The hemerythrin-like domain-containing protein from bacteria posed a problem of mixed chemistry. Its largely helical site offered leucine, isoleucine and alanine for a binder to cover, but among and around them lay polar and charged groups that are costly to bury without a partner.

Target sequence: MQNTLQHRINQHQLLSDLRIKLLRLHKSLLNSERISYEQVRGNVSAGELLQLAIHHEQFAWLHQLSQLIVQIDDLLHADEPVTPEDLATLTHEVRTLLTPDESGNDFAMKYDAALQRNPDVVLAHADAVMLLASN

Starting minibinder, 67 residues: SLLDEALGYVRKAEVSDDPAYYLAKLAQVFRDKIAELANSKDDVEERLQKTKRQFVIFNTVAEIFKN

Predicted structure:
Amino acid sequence: MQNTLQHRINQHQLLSDLRIKLLRLHKSLLNSERISYEQVRGNVSAGELLQLAIHHEQFAWLHQLSQLIVQIDDLLHADEPVTPEDLATLTHEVRTLLTPDESGNDFAMKYDAALQRNPDVVLAHADAVMLLASN
Amino acid sequence: SLLDEALGYVRKAEVSDDPAYYLAKLAQVFRDKIAELANSKDDVEERLQKTKRQFVIFNTVAEIFKN
């Protein structure tokens, strides 16, 4: 009983910490895309950025990360405890997303480009990777 | 629409002396829609997930412009 409870607290804490790292990453990536967009199209307001982030193809690749954050939020707010299987599946998906992939898929290419041009992305990436490596 | 209402509150927040008030209103619009879809008897799972993603995106945009 006590060991099971402690494992569930640790799993919940890991998901909570991962959410924070992925939100930082999401912010850095969305802002990196905004900067690139503004270089071509001019400055955008917050309302315009929201419209672009939801509808514009240049931002669509980020929705994959947005969905992972939704999945974490769902697990953290569920009435049922987080299972080891749920945590393993989710952390695997996150590791896959953050790992450079020679296949040339769209997310990997755009993520690598963001890492090359924006130091905030590099810092947010490093924080997420370090959390996953120590767990 | 949900997005039109969200954009309206974002624009009000941009010109207000109290942006937090309008951002809180907008957050409540998203929470109310998410609750509506989550409690629906209809098969609305894709709409629910889409709305949740948009709420994540909204919160990120708010963080970018927070300073």
């Amino acid at each position: 009983m006590q060991n099971t409870l402690q494992h569930r607290i640790n799993q919940h804490q890991l998901l909570s910490d991962l959410r924070i790292k992925l939100l930082r990453l999401h912010k850095s990536l969305l802002n990196s895309e905004r900067i690139s967009y503004e270089q071509v199209r001019g400055n955008v307001s917050a309302g315009e950025l929201l419209q672009l982030a939801i509808h514009h193809e240049q931002f669509a690749w980020l929705h994959q990360l947005s969905q992972l954050i939704v999945q974490i939020d769902d697990l953290l707010h569920a009435d049922e405890p987080v299972t080891p299987e749920d945590l393993a599946t989710l952390t695997h998906e996150v590791r896959t997303l953050l790992t450079p992939d020679e296949s040339g898929n769209d997310f990997a290419m755009k993520y690598d480009a963001a890492l090359q041009r924006n130091p905030d992305v590099v810092l947010a990436h490093a924080d997420a990777v370090m959390l996953l490596a120590s767990n | 629409s949900l997005l039109d209402e969200a954009l309206g509150y974002v624009r009000k927040a941009e010109v207000s002396d109290d942006p937090a008030y309008y951002l809180a209103k907008l957050a409540q619009v998203f929470r109310d829609k998410i609750a509506e879809l989550a409690n629906s008897k209809d098969d609305v799972e894709e709409r629910l997930q889409k709305t949740k993603r948009q709420f994540v995106i909204f919160n990120t945009v708010a963080e970018i412009f927070k300073n």

The binder met this site with helices 1 and 3. Every shift in binding described here came from computation, as did every structure, and none was measured.

## Variant 1: Phe65→Tyr

Predicted affinity stayed flat with Phe65→Tyr. In binder helix 3, phenylalanine had rested against target Ser45, Ala46 and Leu49. Tyrosine kept these contacts, reached target Arg34 and hydrogen-bonded to the target backbone at Val44 and Ser45. The new bonds may only have repaid the cost of taking the hydroxyl out of water. The start remained the running best.

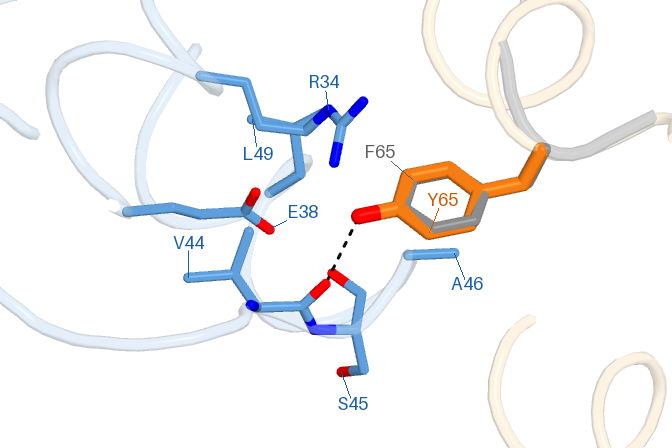
Phe65→Tyr, with the old side chain gray, the new one orange and target residues, including Arg34, Val44 and Ser45, blue. Dashes in these pictures mark polar contacts in a single prediction; the discussion ignores those that don't recur across predictions.

## Variant 2: Glu14→Asp

The takeaway for Glu14→Asp was that modelled binding held steady. From helix 1, glutamate had touched target Ala46 and hydrogen-bonded to the backbone there and at Gly47. The shorter aspartate bonded to target Ser45 instead, while binder Phe58 met target Leu50, apparently an even trade.

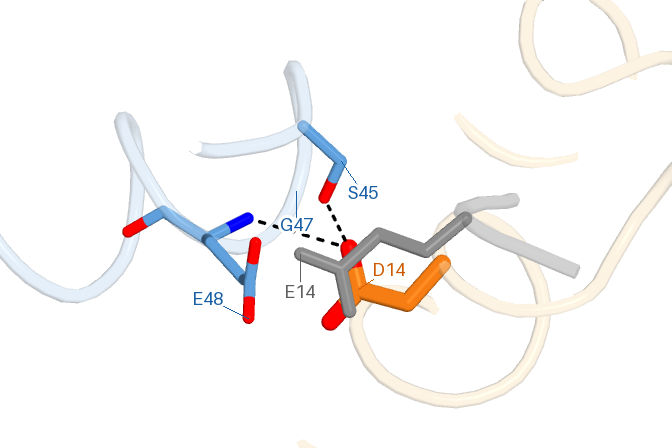
Glu14→Asp near target Ser45, Gly47 and Glu48, with the old binder laid onto the new pose.

## Variant 3: Arg53→Met

With Arg53→Met, the interface was predicted to bind no differently. Methionine preserved this helix 3 position's packing against target Ser66 and Gln67 and added His63. Target Gln67 lost its hydrogen bonds from binder Arg53 and Gln49, suggesting that they contributed little net benefit.

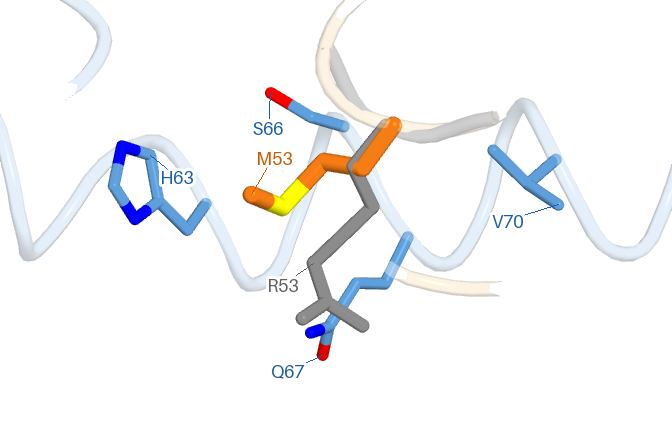
Arg53→Met beside target His63, Ser66 and Gln67.

## Variant 4: Val56→Ile

As far as computed binding went, Val56→Ile was neutral. Both branched side chains reached from helix 3 to target Ser66 and Ile69, so the extra carbon found no new partner. Elsewhere, binder Glu14 lost its packing against target Ala46.

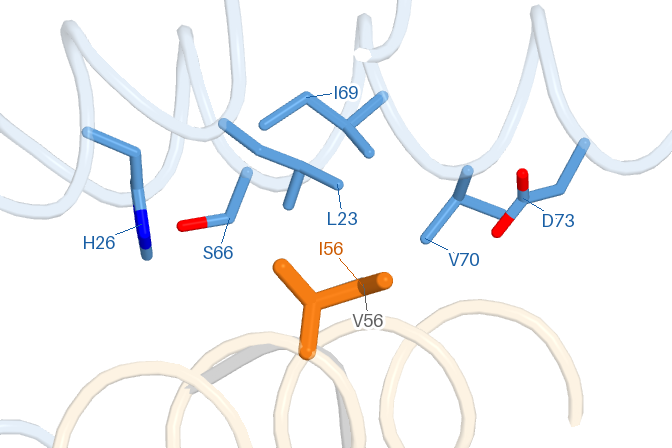
Val56→Ile among target residues including Ser66, Ile69 and Val70.

## Variant 5: Arg53→Ile

Set against the running best, Arg53→Ile was predicted to be an equivalent binder. Isoleucine touched only target Gln67, giving up Ser66, and the hydrogen bonds from binder positions 49 and 53 again disappeared. Even reduced packing seemed sufficient here.

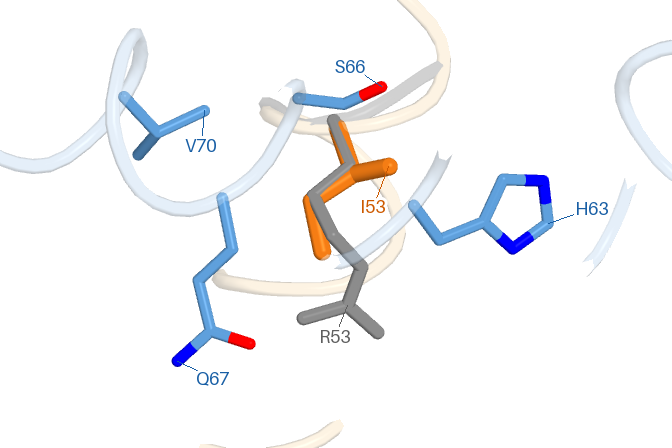
Arg53→Ile facing target His63, Ser66 and Gln67.

## Variant 6: Glu63→Asp

Glu63→Asp left predicted affinity level. Glutamate in helix 3 had lain against target Lys27, and aspartate added a salt bridge to that contact. Binder Glu14 gained a hydrogen bond to target Ser45 but stopped packing against Ala46, and binder Leu7 left target Leu50. Competition from water may have limited the salt bridge's value. The start was still the running best.

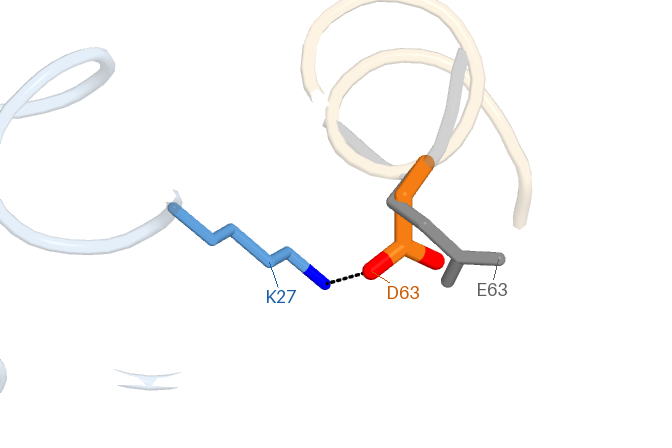
Glu63→Asp next to target Lys27.

## Variant 7: Leu2→Tyr

The result for Leu2→Tyr was that predicted binding improved. Neither residue, at the beginning of helix 1, held a steady contact with the target. Binder Leu3 even loosened from target Ile54 and His55, and binder Glu14 lost its bond to the backbone of target Gly47. The contacts did not explain the gain. Tyr2 was carried forward.

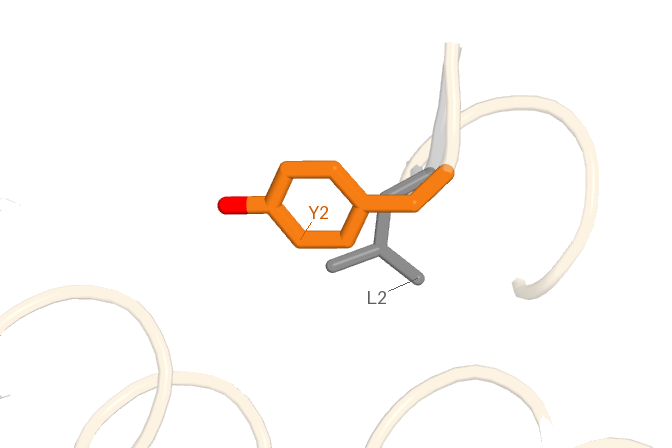
Leu2→Tyr, with no target residue near enough to draw.

## Variant 8: Lys66→Phe

With Lys66→Phe, the modelled interface bound better. Lysine, near the end of helix 3, had no lasting target partner, whereas phenylalanine settled against target Ala46. Binder Phe65 also reached target Arg34, although binder Val61 lost target Leu30. A ring can cover an alanine methyl without burying a charge, which plausibly helped. Phe66 joined Tyr2 in the running best.

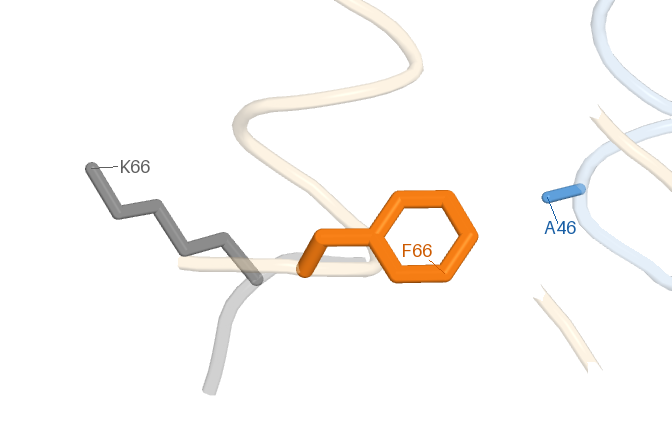
Lys66→Phe beside target Ala46.

## Variant 9: Leu3→His

For predicted binding, Leu3→His was detrimental. By now this helix 1 leucine only grazed target Ile54 and His55, and histidine made no stable contact at all. The more polar ring may have suited that edge poorly, though so faint a contact offered only a partial explanation. Leu3 stayed.

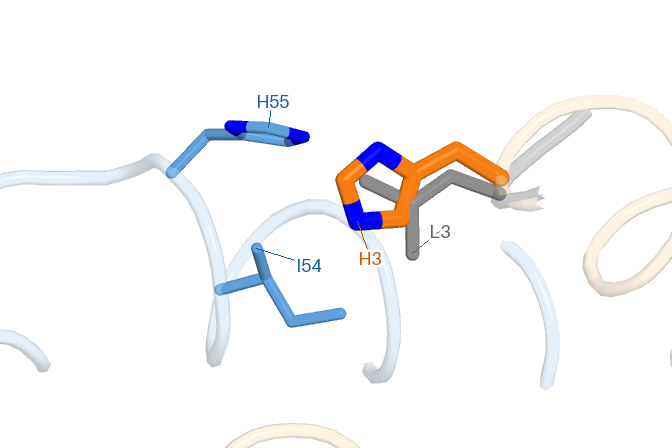
Leu3→His near target Ile54 and His55.

## Variant 10: Arg53→Thr

Compared with the running best, Arg53→Thr was expected to bind about equally well. Threonine still touched target Ser66 and Gln67, but Gln67 lost its hydrogen bonds from binder positions 49 and 53. Binder Ile57 gained target Ile54 and Ser66, and binder Phe58 gained target Leu50, while binder Val10 left target Gly47. Arginine again appeared dispensable, but was retained.

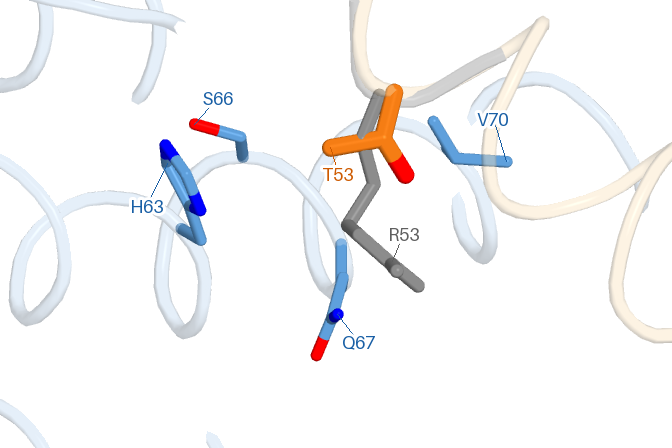
Arg53→Thr alongside target His63, Ser66 and Gln67.

## Variant 11: Glu63→Ser

Computed affinity was essentially unmoved by Glu63→Ser. Serine kept glutamate's contact with target Lys27 and added hydrogen bonds to it from both side chain and backbone. Together with the aspartate result, this suggested that the lysine accepted several polar partners, charged or not.

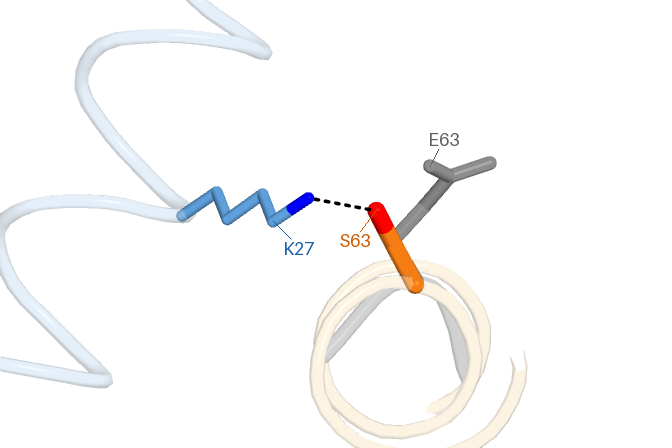
Glu63→Ser beside target Lys27.

## Variant 12: Phe65→Lys

The prediction for Phe65→Lys was that binding held steady. Lysine retained the ring's packing against target Ala46 and Leu49, though not Ser45 or Arg34, and bonded to the backbone of target Val44. That bond perhaps offset placing a positive charge near target Arg34. Binder Ile57 gained target His63, and binder Val61 lost target Ala46.

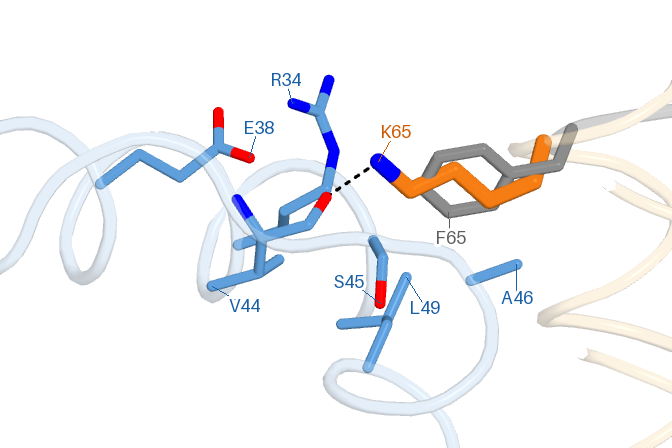
Phe65→Lys among target Arg34, Val44, Ala46 and Leu49.

## Variant 13: Phe65→Leu

With Phe65→Leu, the computed interface bound about as before. Of the ring's target partners, leucine kept only Ala46 and Leu49, as did lysine, so these may have been the useful ones. Neighbouring contacts shuffled: binder Val61 and Phe66 left target Ala46, for example, while Val61 found target Leu30. The running best was unchanged.

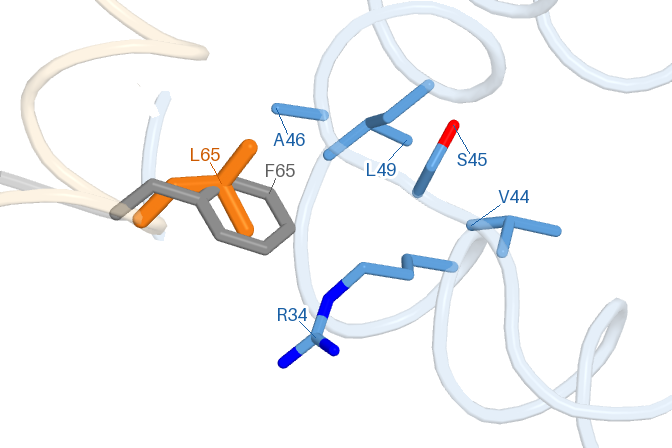
Phe65→Leu near target Arg34, Ala46 and Leu49.

## Variant 14: Leu26→Ala

In terms of predicted binding, Leu26→Ala was beneficial. This helix 2 position had no steady target contact before or after. Elsewhere, binder Leu3 and Ile57 gained packing against target Ile54, and binder Phe58 against target Leu50, while binder Val10 lost target Gly47. A smaller side chain may have let the helices settle more closely onto this hydrophobic patch. Ala26 was carried forward with Tyr2 and Phe66.

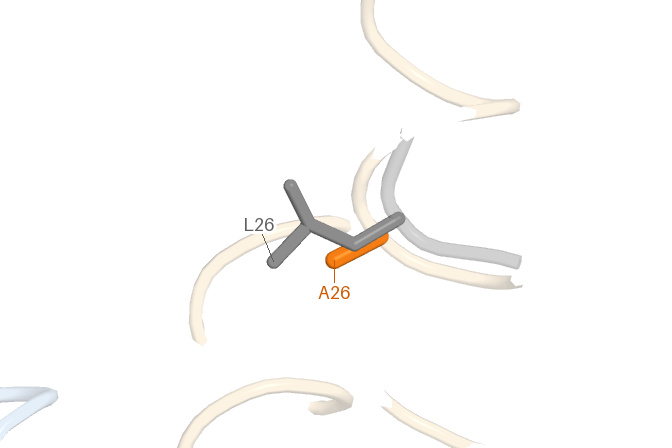
Leu26→Ala, with no target residue close enough to be shown.

## Variant 15: Thr60→Asn

Against the new running best, Thr60→Asn was modelled as an equivalent binder. Threonine in helix 3 had hydrogen-bonded to target His26 and packed against His26, Lys27 and Leu30. Asparagine kept the bond and the Lys27 contact, and added a bond to the backbone of target Leu23. Binder Gln49 also bonded to target Asp74. Polar gains seemingly balanced lost packing, and Thr60 stayed.

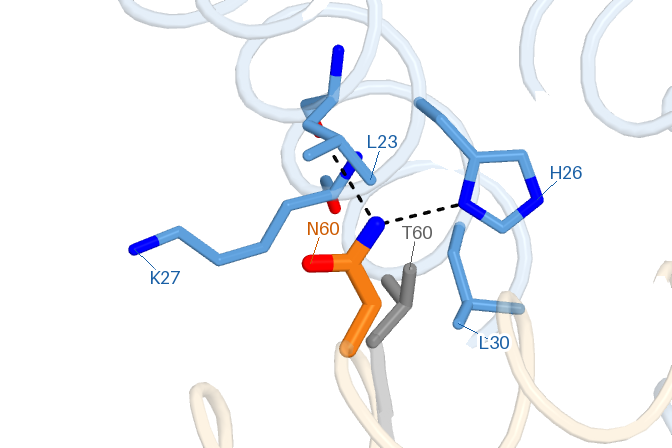
Thr60→Asn among target Leu23, His26, Lys27 and Leu30.

## Variant 16: Ile64→Gln

Predicted affinity remained flat for Ile64→Gln. Isoleucine in helix 3 had covered target Lys27, Leu30 and Asn31. Glutamine touched only Asn31 but hydrogen-bonded to it, while binder Ile57 gained target Ala53. Pairing two amides may have compensated for the lost nonpolar cover. Ile64 stayed.

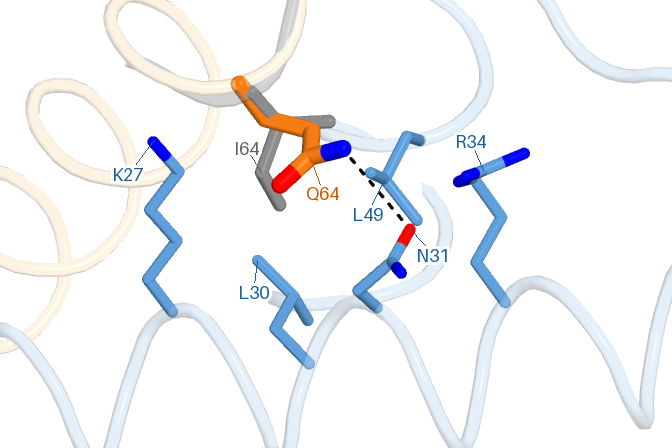
Ile64→Gln near target Lys27, Leu30 and Asn31.

## What the target wanted

The overall best design was Leu2→Tyr + Leu26→Ala + Lys66→Phe, predicted to bind far better than the start.

Final sequence: SYLDEALGYVRKAEVSDDPAYYLAKAAQVFRDKIAELANSKDDVEERLQKTKRQFVIFNTVAEIFFN

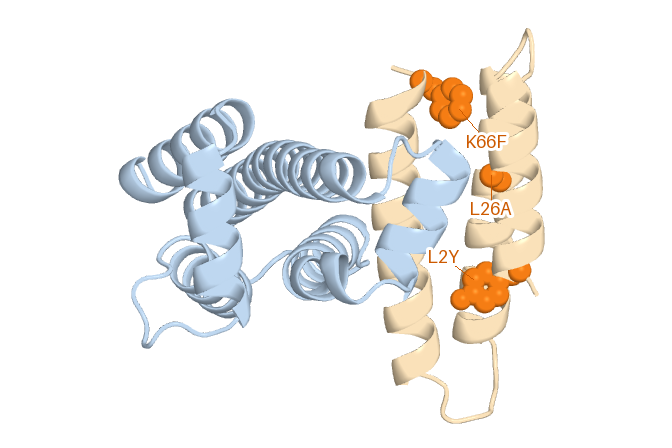
The final complex, with the target pale blue, the binder pale orange and side chains that differ from the start as orange spheres.

The predictions favored a binder with a nonpolar face. Binder Leu3 and Ile57 covered target Ile54, binder Phe58 and Val61 covered target Leu50, and binder Val10, Val61, Phe65 and Phe66 surrounded target Ala46. Polar contacts framed this face: binder Glu14 bonded to the target at Ser45 through Gly47, binder Thr60 bonded to target His26, and binder Lys52 paired with target Asp74. Several of these positions were never varied, so their importance rested on modelled contacts alone.

Within the binder, the predictions preferred phenylalanine to lysine at position 66 and, away from direct contact, tyrosine at 2 and alanine at 26. Position 65 accepted every tested side chain, each with enough hydrocarbon to reach target Ala46 and Leu49. Position 14 took either acid and 56 either valine or isoleucine, while 53, 60, 63 and 64 tolerated the alternatives tried. The predictions argued against replacing Leu3 with histidine, and against expecting an added hydrogen bond or salt bridge alone to strengthen binding.